# Variants of a nanobody against a glutaredoxin family protein

The target is a glutaredoxin family protein from Micrococcaceae.

Target sequence: MTRETDIEQSISVELLTSPGCHLCADAKRDLDEVTGPLGLEWTEINVEDHLDLLKQHAEDIPVVRVNGVPRDFWRVDKPRLRRILQGMMAGRDPEEL

Starting nanobody, numbered sequentially: EVQLLESGGGLVQPGGSLRLSCAASGFPFSLPFMSWVRQAPGKGPEWVSGISPRRGYQYYADSVKGRFTISRDNSKNTLYLQMNSLRAEDTAVYYCARGYGLESVEYVQYRGQGTLVTVSS

Here is the predicted structure of the unmutated complex.
């Protein structure tokens, strides 16, 4: 039986930002450092384009979300985020991580 | 506006028990990891315990493991901390926080006034 990589879980990494965000440049750099070696991409979401996100997170920016779950606020904990993403790539439950 | 309102603190003798509550509003409570953080007089904040959003996996600092139990009730937007076998070193203001701060409190967000727990004979 062939090992099937086409059934691996989909992993979405998002950075919620806003215009004028002082911490966002550092967060983007940190995300590149974590996701690049893992072969993962991340997406920037400007909360001003999404009323629900703006309402929820106006004071939290930047926010890192993984599969829609907020994991970090303001700064990226690179070792923890790397552990989370690697565990998910290996099929572990995201909530155990 | 995000609000986290802690309660249940008080004066208790060593070996005693307290149950803390945190009423949350202004965000989808079931979405983030939630944590308890404490700050002893004259010290920096210390992460105490965390709980995952839906499955409720529980995480504890070594200093409280076996004595404290974190729980959440997503239907009531409430986070709890059951504290047993309390010690003088548990004396602190306890804060409810969003996020998972196992390695640093800098990555969790807390906003309430906290609730004071004093453990003294």
């Amino acid at each position: 039986m062939t090992r099937e990589t086409d059934i691996e879980q989909s992993i979405s990494v998002e950075l919620l930002t806003s215009p004028g965000c002082h911490l966002c440049a550092d967060a983007k750099r940190d995300l590149d450092e974590v996701t690049g070696p893992l072969g993962l991409e991340w997406t920037e979401i400007n909360v001003e384009d999404h009323l629900d996100l703006l309402k929820q997170h106006a004071e939290d920016i930047p926010v890192v979300r993984v599969n829609g779950v907020p994991r970090d606020f303001w700064r990226v904990d690179k070792p923890r985020l790397r552990r989370i993403l690697q565990g998910m790539m290996a099929g572990r439950d995201p909530e155990e991580l | 506006e995000v609000q986290l309102l802690e309660s249940g603190g008080g004066l208790v003798q060593p070996g005693g028990s307290l149950r803390l509550s945190c009423a949350a509003s202004g965000f989808p409570f079931s979405l983030p990891f939630m944590s308890w953080v404490r700050q002893a007089p004259g010290k920096g904040p210390e992460w105490v315990s965390g709980i995952s959003p839906r499955r409720g996996y529980q995480y504890y600092a070594d200093s409280v493991k076996g004595r404290f139990t974190i729980s959440r009730d997503n239907s009531k937007n409430t986070l709890y901390l059951q504290m047993n076998s309390l010690r003088a070193e548990d004396t602190a203001v306890y804060y409810c926080a969003r996020g998972y701060g196992l390695e640093s409190v800098e990555y969790v967000q807390y906003r309430g006034q906290g609730t004071l727990v004093t453990v003294s004979s």

Every structure and outcome here is a model's prediction, not an experimental result.

## 1. P28I+Y57N

P28I+Y57N is predicted to bind more weakly than the starting design, which remains the current lead. In the lead, binder Pro28 (CDR1) rests against target Gln56, while binder Tyr57 (CDR2) hydrogen-bonds to target Asp93 and lies against Glu95 and Glu96. The mutant cannot be placed reliably; asparagine may be too short to replace the tyrosine.

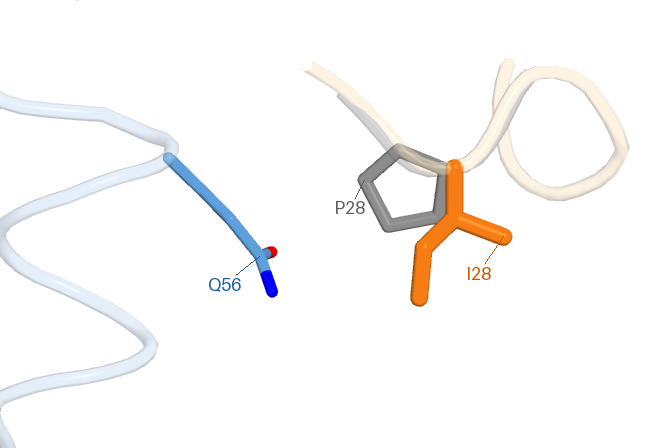
P28I overlaid on the earlier design near target Gln56, with the old side chain gray, the new one orange and the target blue. Dashes in these pictures mark polar contacts in a single prediction; the discussion ignores those that don't recur across predictions.

## 2. Y107A+Q109N

With Y107A+Q109N, the nanobody becomes a much tighter predicted binder. In CDR3, Tyr107 lies against target Arg75, Val76 and Asp77, whereas alanine only grazes the surface. Asn109 keeps glutamine's hydrogen bond to target Asp60 but meets Phe73 instead of Trp74. Binder Glu103 also escapes the like charge of target Asp77, which may help. Neither change is isolated, and both are carried forward.

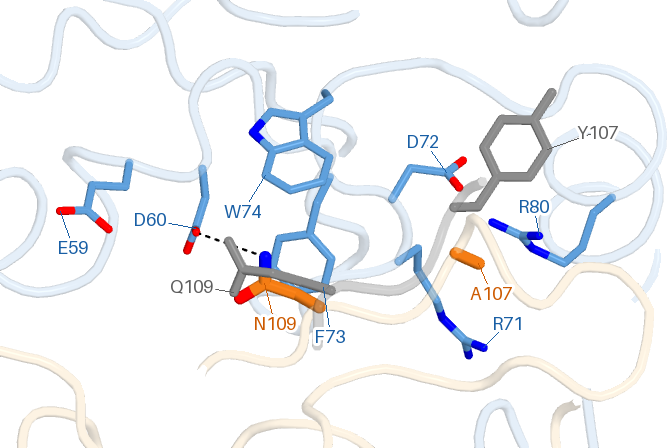
Y107A+Q109N with target Asp60, Phe73, Trp74 and Arg80.

## 3. G26E+S52T+S104Q

G26E+S52T+S104Q yields a mutant expected to grip less firmly than the current lead. Binder Thr52 keeps serine's hydrogen bond to target Glu95, and positions 26 and 104 are marginal before and after. Binder Phe33 loses Glu95 while binder Tyr100 gains contacts, so the cause is unclear.

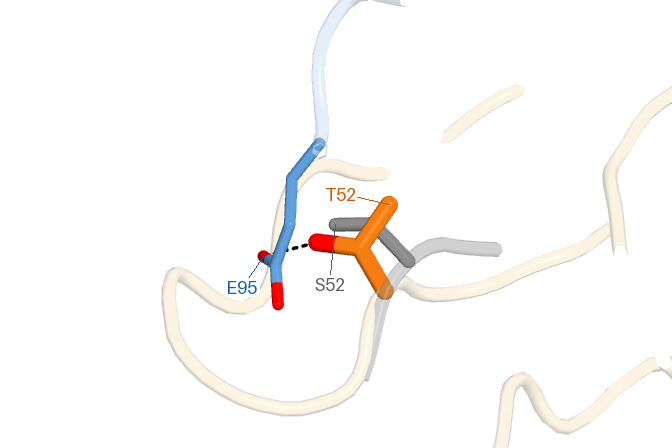
S52T beside target Glu95.

## 4. Y57F+Y100R

Under Y57F+Y100R, predicted binding deteriorates sharply, and no dependable complex emerges. Phenylalanine lacks the hydroxyl that binder Tyr57 offers target Asp93. Binder Tyr100 only brushes target Leu97, but arginine there might be repelled by target Arg80.

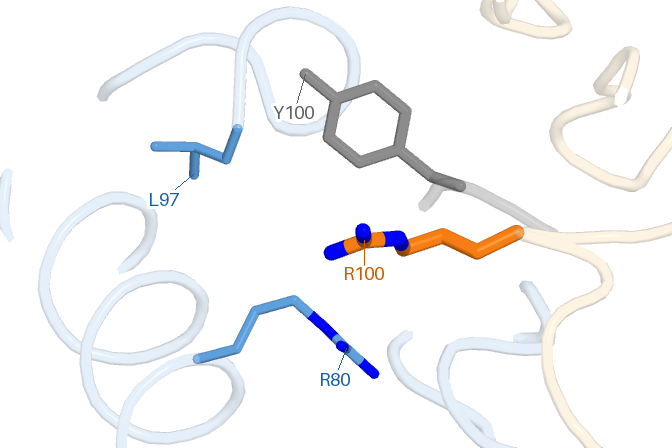
Y100R overlaid near target Arg80 and Leu97.

## 5. F33I+R55H+Y100I

F33I+R55H+Y100I is computed to be far weaker than the current lead. Binder Phe33 normally nestles against target Val69, Arg71 and Glu95, and binder Arg55 forms a salt bridge with target Asp93. Losing the rings at 33 and 100, or the charge at 55, could explain the mutant's uncertain placement.

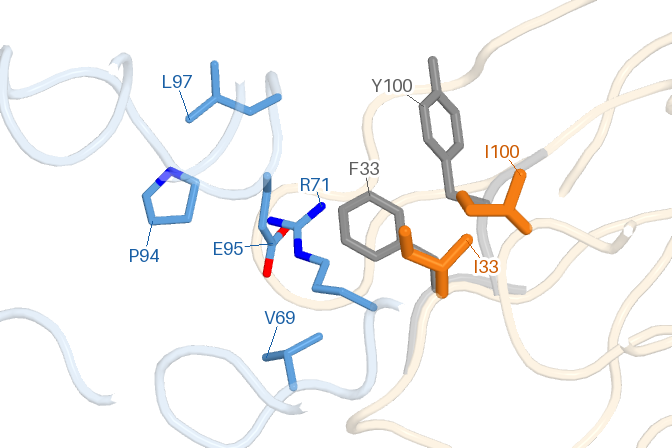
F33I+Y100I overlaid near target Val69, Arg71, Glu95 and Leu97.

## 6. P32I+R54H+N109I

Once P32I+R54H+N109I is introduced, modelled binding becomes much weaker, with no settled orientation. Isoleucine cannot reproduce the hydrogen bond from binder Asn109 to target Asp60. The other changes are harder to read: binder Pro32 merely skims target Pro70, and binder Arg54 holds target Glu95 through a backbone hydrogen bond.

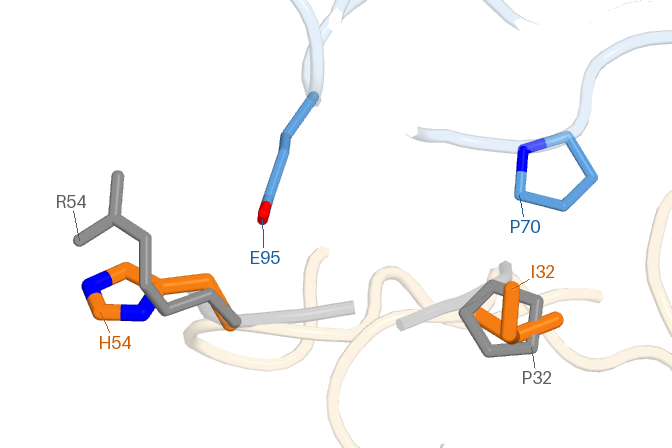
P32I+R54H overlaid near target Pro70 and Glu95.

## 7. P28T+Y57T+N109Q

P28T+Y57T+N109Q gives a much looser predicted grip and no trustworthy complex. Threonine at binder position 57 probably cannot reach target Asp93 as tyrosine does. The mutant also replaces the proline against target Gln56 and restores the longer amide beside Asp60, so blame cannot be assigned.

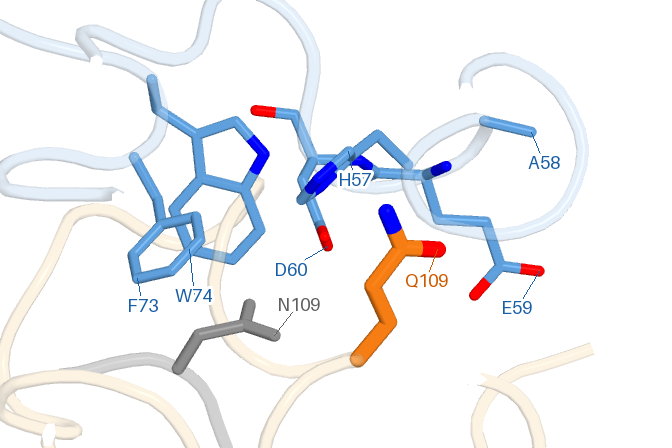
N109Q overlaid near target Asp60, Phe73 and Trp74.

## 8. L31H+G56S+R98V

With L31H+G56S+R98V, computed binding falls steeply and the new contacts are undetermined. Valine cannot keep the salt bridge between binder Arg98 (CDR3) and target Asp60, a plausible cost. Histidine also replaces a hydrophobic leucine against target Pro70, and serine may restrict CDR2 where glycine skirts target Glu95.

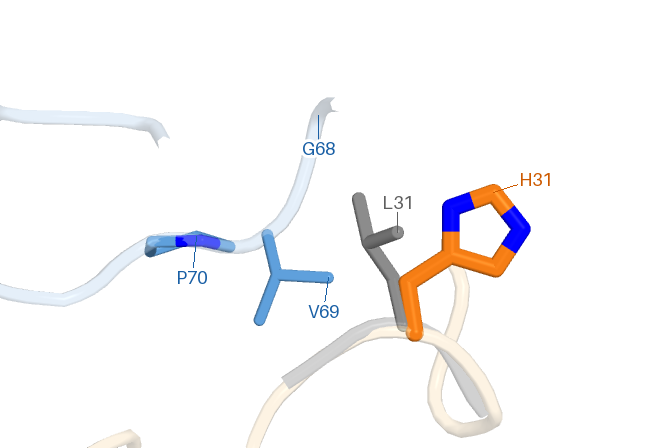
L31H overlaid near target Gly68, Val69 and Pro70.

## 9. G56V+Y59I+N109D

Against the current lead, G56V+Y59I+N109D is predicted to be far weaker. No reliable structure results, but binder Asp109 would put a negative charge beside target Asp60. Binder Ile59 lacks tyrosine's hydroxyl for bonding to the target's Glu95 backbone, and valine may strain CDR2.

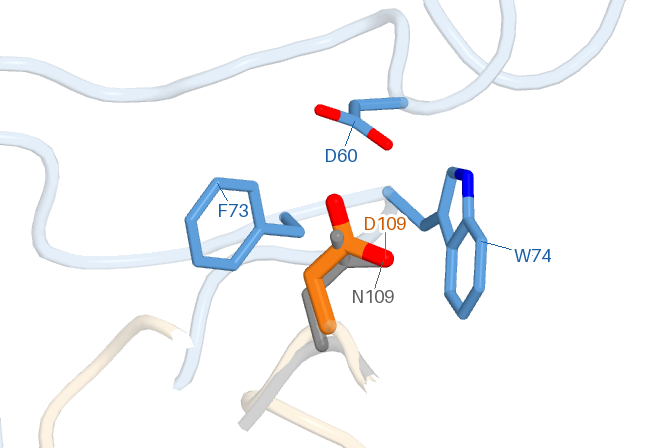
N109D overlaid near target Asp60, Phe73 and Trp74.

## 10. F33Y+N109Q

F33Y+N109Q makes the nanobody a much weaker predicted binder, without a convincing fit. An added hydroxyl may be unwelcome where binder Phe33 meets target Val69, Arg71 and Glu95. Alternatively, glutamine may suit the space by target Asp60 and Phe73 less well than asparagine.

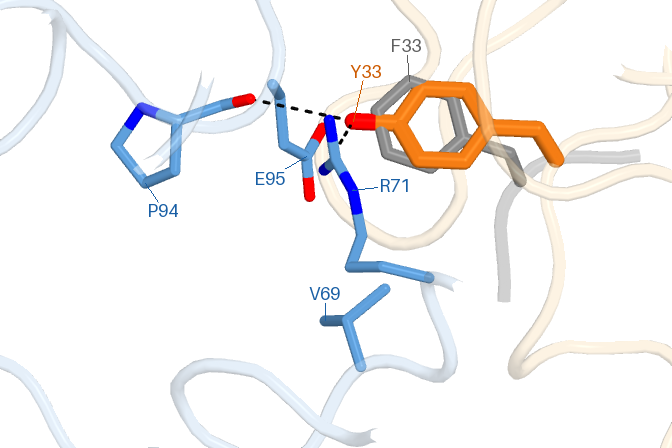
F33Y with target Val69, Arg71, Pro94 and Glu95.

## 11. F27Q+R98P+N109W

F27Q+R98P+N109W yields a mutant expected to hold the target far less firmly. Its placement is unresolved, but neither proline nor bulky tryptophan is likely to replace the polar links from binder Arg98 and Asn109 to target Asp60. Binder Phe27 has only a glancing contact with target Gln56 to lose.

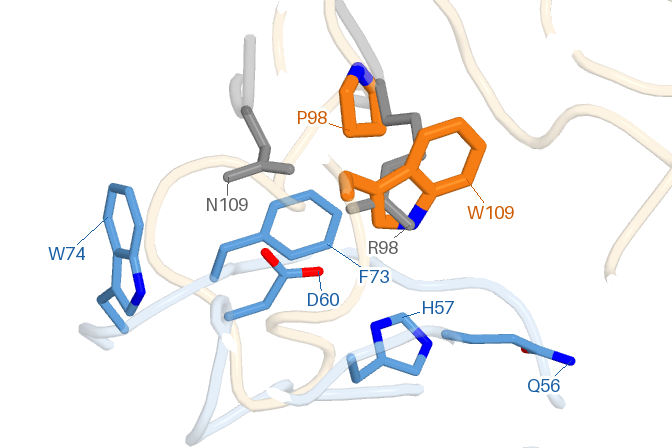
R98P+N109W overlaid near target Gln56, Asp60 and Phe73.

## 12. P32M+G99M+E106W

Predicted binding declines with P32M+G99M+E106W. Binder Met32 engages target Pro70 more fully than proline does, but binder Met99 and Trp106 find no lasting partner. Binder Leu31 and Phe33 slip off target Pro70 and Val69, respectively, perhaps outweighing the packing gained by Tyr100 and Leu102 in CDR3.

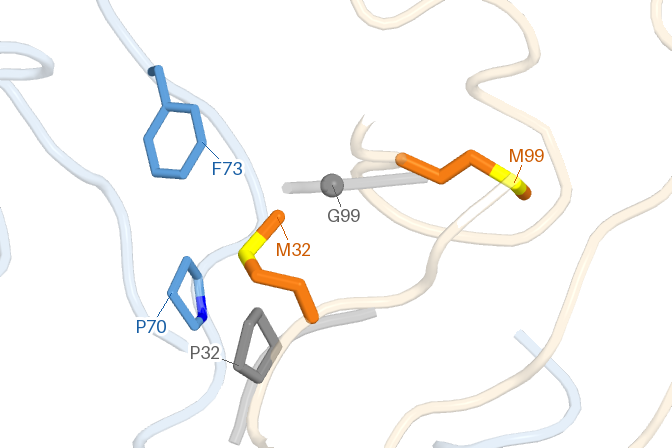
P32M+G99M with target Pro70 and Phe73.

## 13. F33N+G99L

F33N+G99L is modelled as far weaker than the current lead, with no credible bound arrangement. Small, polar asparagine probably cannot cover target Val69 and Arg71 as binder Phe33 does. Leucine also adds bulk where binder Gly99 just reaches target Phe73.

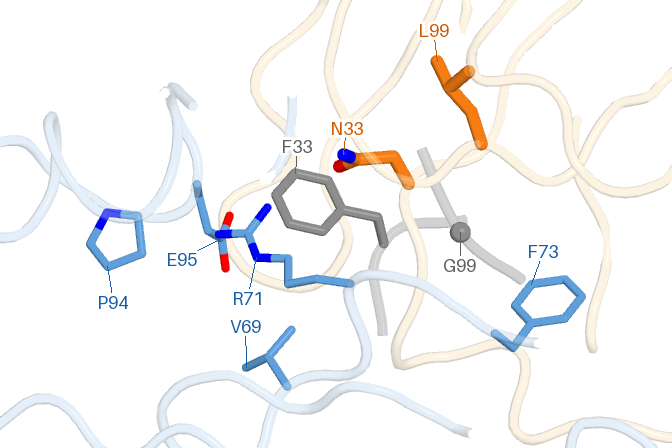
F33N+G99L with target Val69, Arg71, Phe73 and Glu95.

## 14. P32V+R54K+A107L

After P32V+R54K+A107L, the nanobody becomes a much weaker predicted binder. Its Val32 settles against target Pro70, its Lys54 retains the backbone hydrogen bond to target Glu95, and its Leu107 remains peripheral. Binder Val2 and Arg98 lose contacts with target Gln56, and binder Leu31 with Pro70, although these losses need not explain so large a drop.

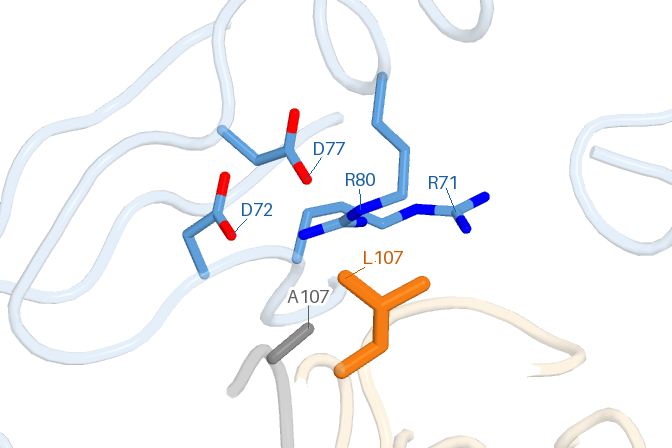
A107L with target Arg71, Asp72, Asp77 and Arg80.

## 15. E103P+A107Y

E103P+A107Y greatly loosens the computed grip and leaves the complex ill defined. The lead's contacts offer little explanation: binder Glu103 has no stable partner, and binder Ala107 only grazes target Asp72, Phe73 and Arg80. Proline may distort the CDR3 backbone.

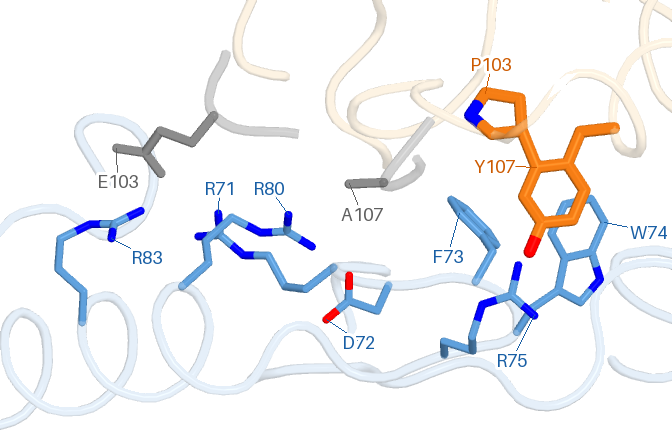
E103P+A107Y overlaid near target Phe73, Arg80 and Arg83.

## 16. P32Y+G99T+A107Y

With P32Y+G99T+A107Y, predicted binding improves greatly, and this mutant becomes the current lead. Binder Tyr32 and Tyr107 turn faint contacts into packing against target Pro70 and Arg80, respectively; aromatic rings suit both proline and arginine. Binder Thr99 has no steady partner, but neighbouring Tyr100 gains packing and a backbone hydrogen bond with target Arg71.

These gains apparently outweigh the same losses seen in mutant 14. No single change can be credited, though Tyr107 is evidently tolerable in this setting.

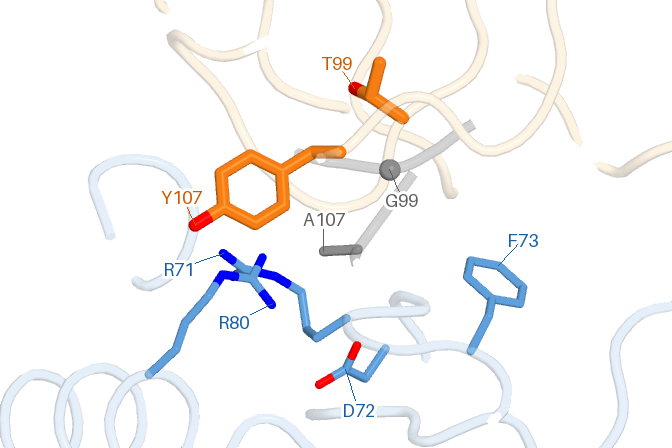
G99T+A107Y with target Arg71, Asp72, Phe73 and Arg80.

## 17. R54I+R55K+R98G

R54I+R55K+R98G is predicted to be far weaker than the new lead and cannot be positioned with confidence. Glycine removes binder Arg98's salt bridge to target Asp60. The CDR2 changes may also disturb backbone hydrogen bonds to target Glu95, even though lysine keeps a positive charge for target Asp93.

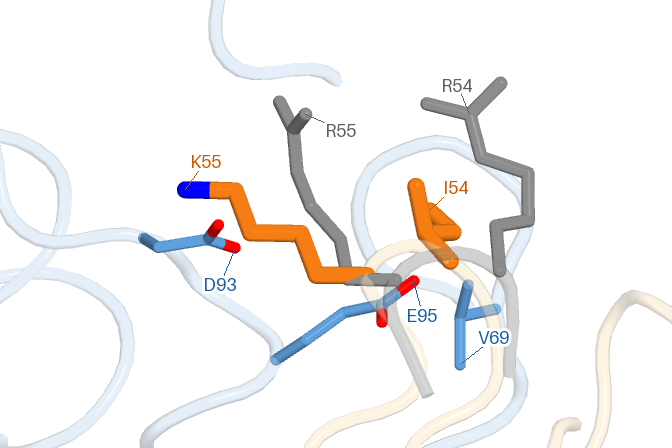
R54I+R55K overlaid near target Val69, Asp93 and Glu95.

## 18. Y32F+Y100F+N109M

Once Y32F+Y100F+N109M is introduced, predicted binding weakens, so the lead stands. Binder Phe32 adds contact with target His57, and binder Met109 spreads beyond target Phe73 to Glu59, Asp60 and Trp74. Binder Phe100 also packs more widely but loses the backbone hydrogen bond to target Arg71. Extra nonpolar contact beside acidic residues may be poor compensation.

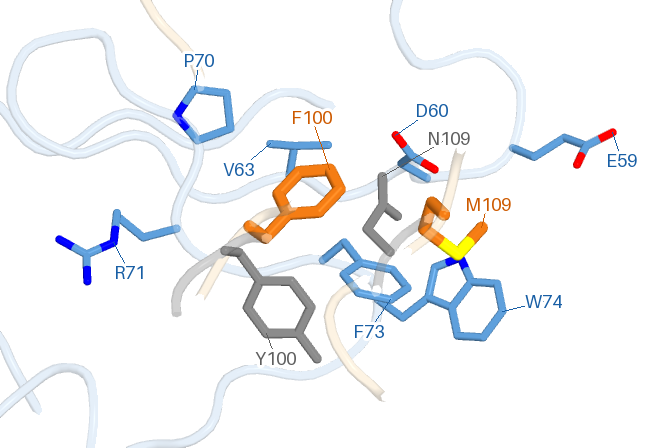
Y100F+N109M with target Glu59, Asp60, Arg71 and Phe73.

## What the predictions favor

The highest-ranked design is mutant 16, predicted to bind far better than the start. It carries P32Y+G99T+Q109N, with position 107 back at tyrosine.

Final sequence: EVQLLESGGGLVQPGGSLRLSCAASGFPFSLYFMSWVRQAPGKGPEWVSGISPRRGYQYYADSVKGRFTISRDNSKNTLYLQMNSLRAEDTAVYYCARTYGLESVEYVNYRGQGTLVTVSS

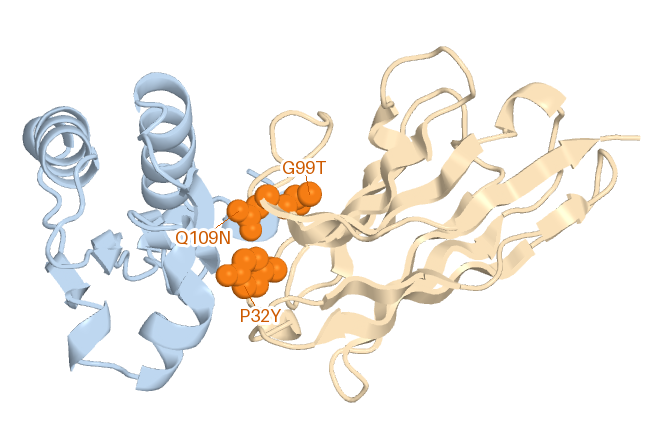
The final complex, with the target pale blue, the binder pale orange and side chains differing from the start as orange spheres.

The predictions favor charged and polar partners for the target's acidic residues. Binder Arg98 pairs with target Asp60, and binder Arg55 and Tyr57 with target Asp93. Binder Ser52, Arg54 and Tyr59 hydrogen-bond to target Glu95.

Elsewhere they favor aromatic rings: binder Tyr32, Phe33 and Tyr100 along the target strand from Val69 to Phe73, and binder Tyr107 against target Arg80. A compact asparagine fares best at binder position 109, beside target Phe73.

They disfavor mutants that remove binder Arg98, replace Phe33 or Tyr57, or make position 109 larger, hydrophobic or acidic. Because every mutant combines changes, these preferences are inferences, and added contact alone does not ensure tighter predicted binding.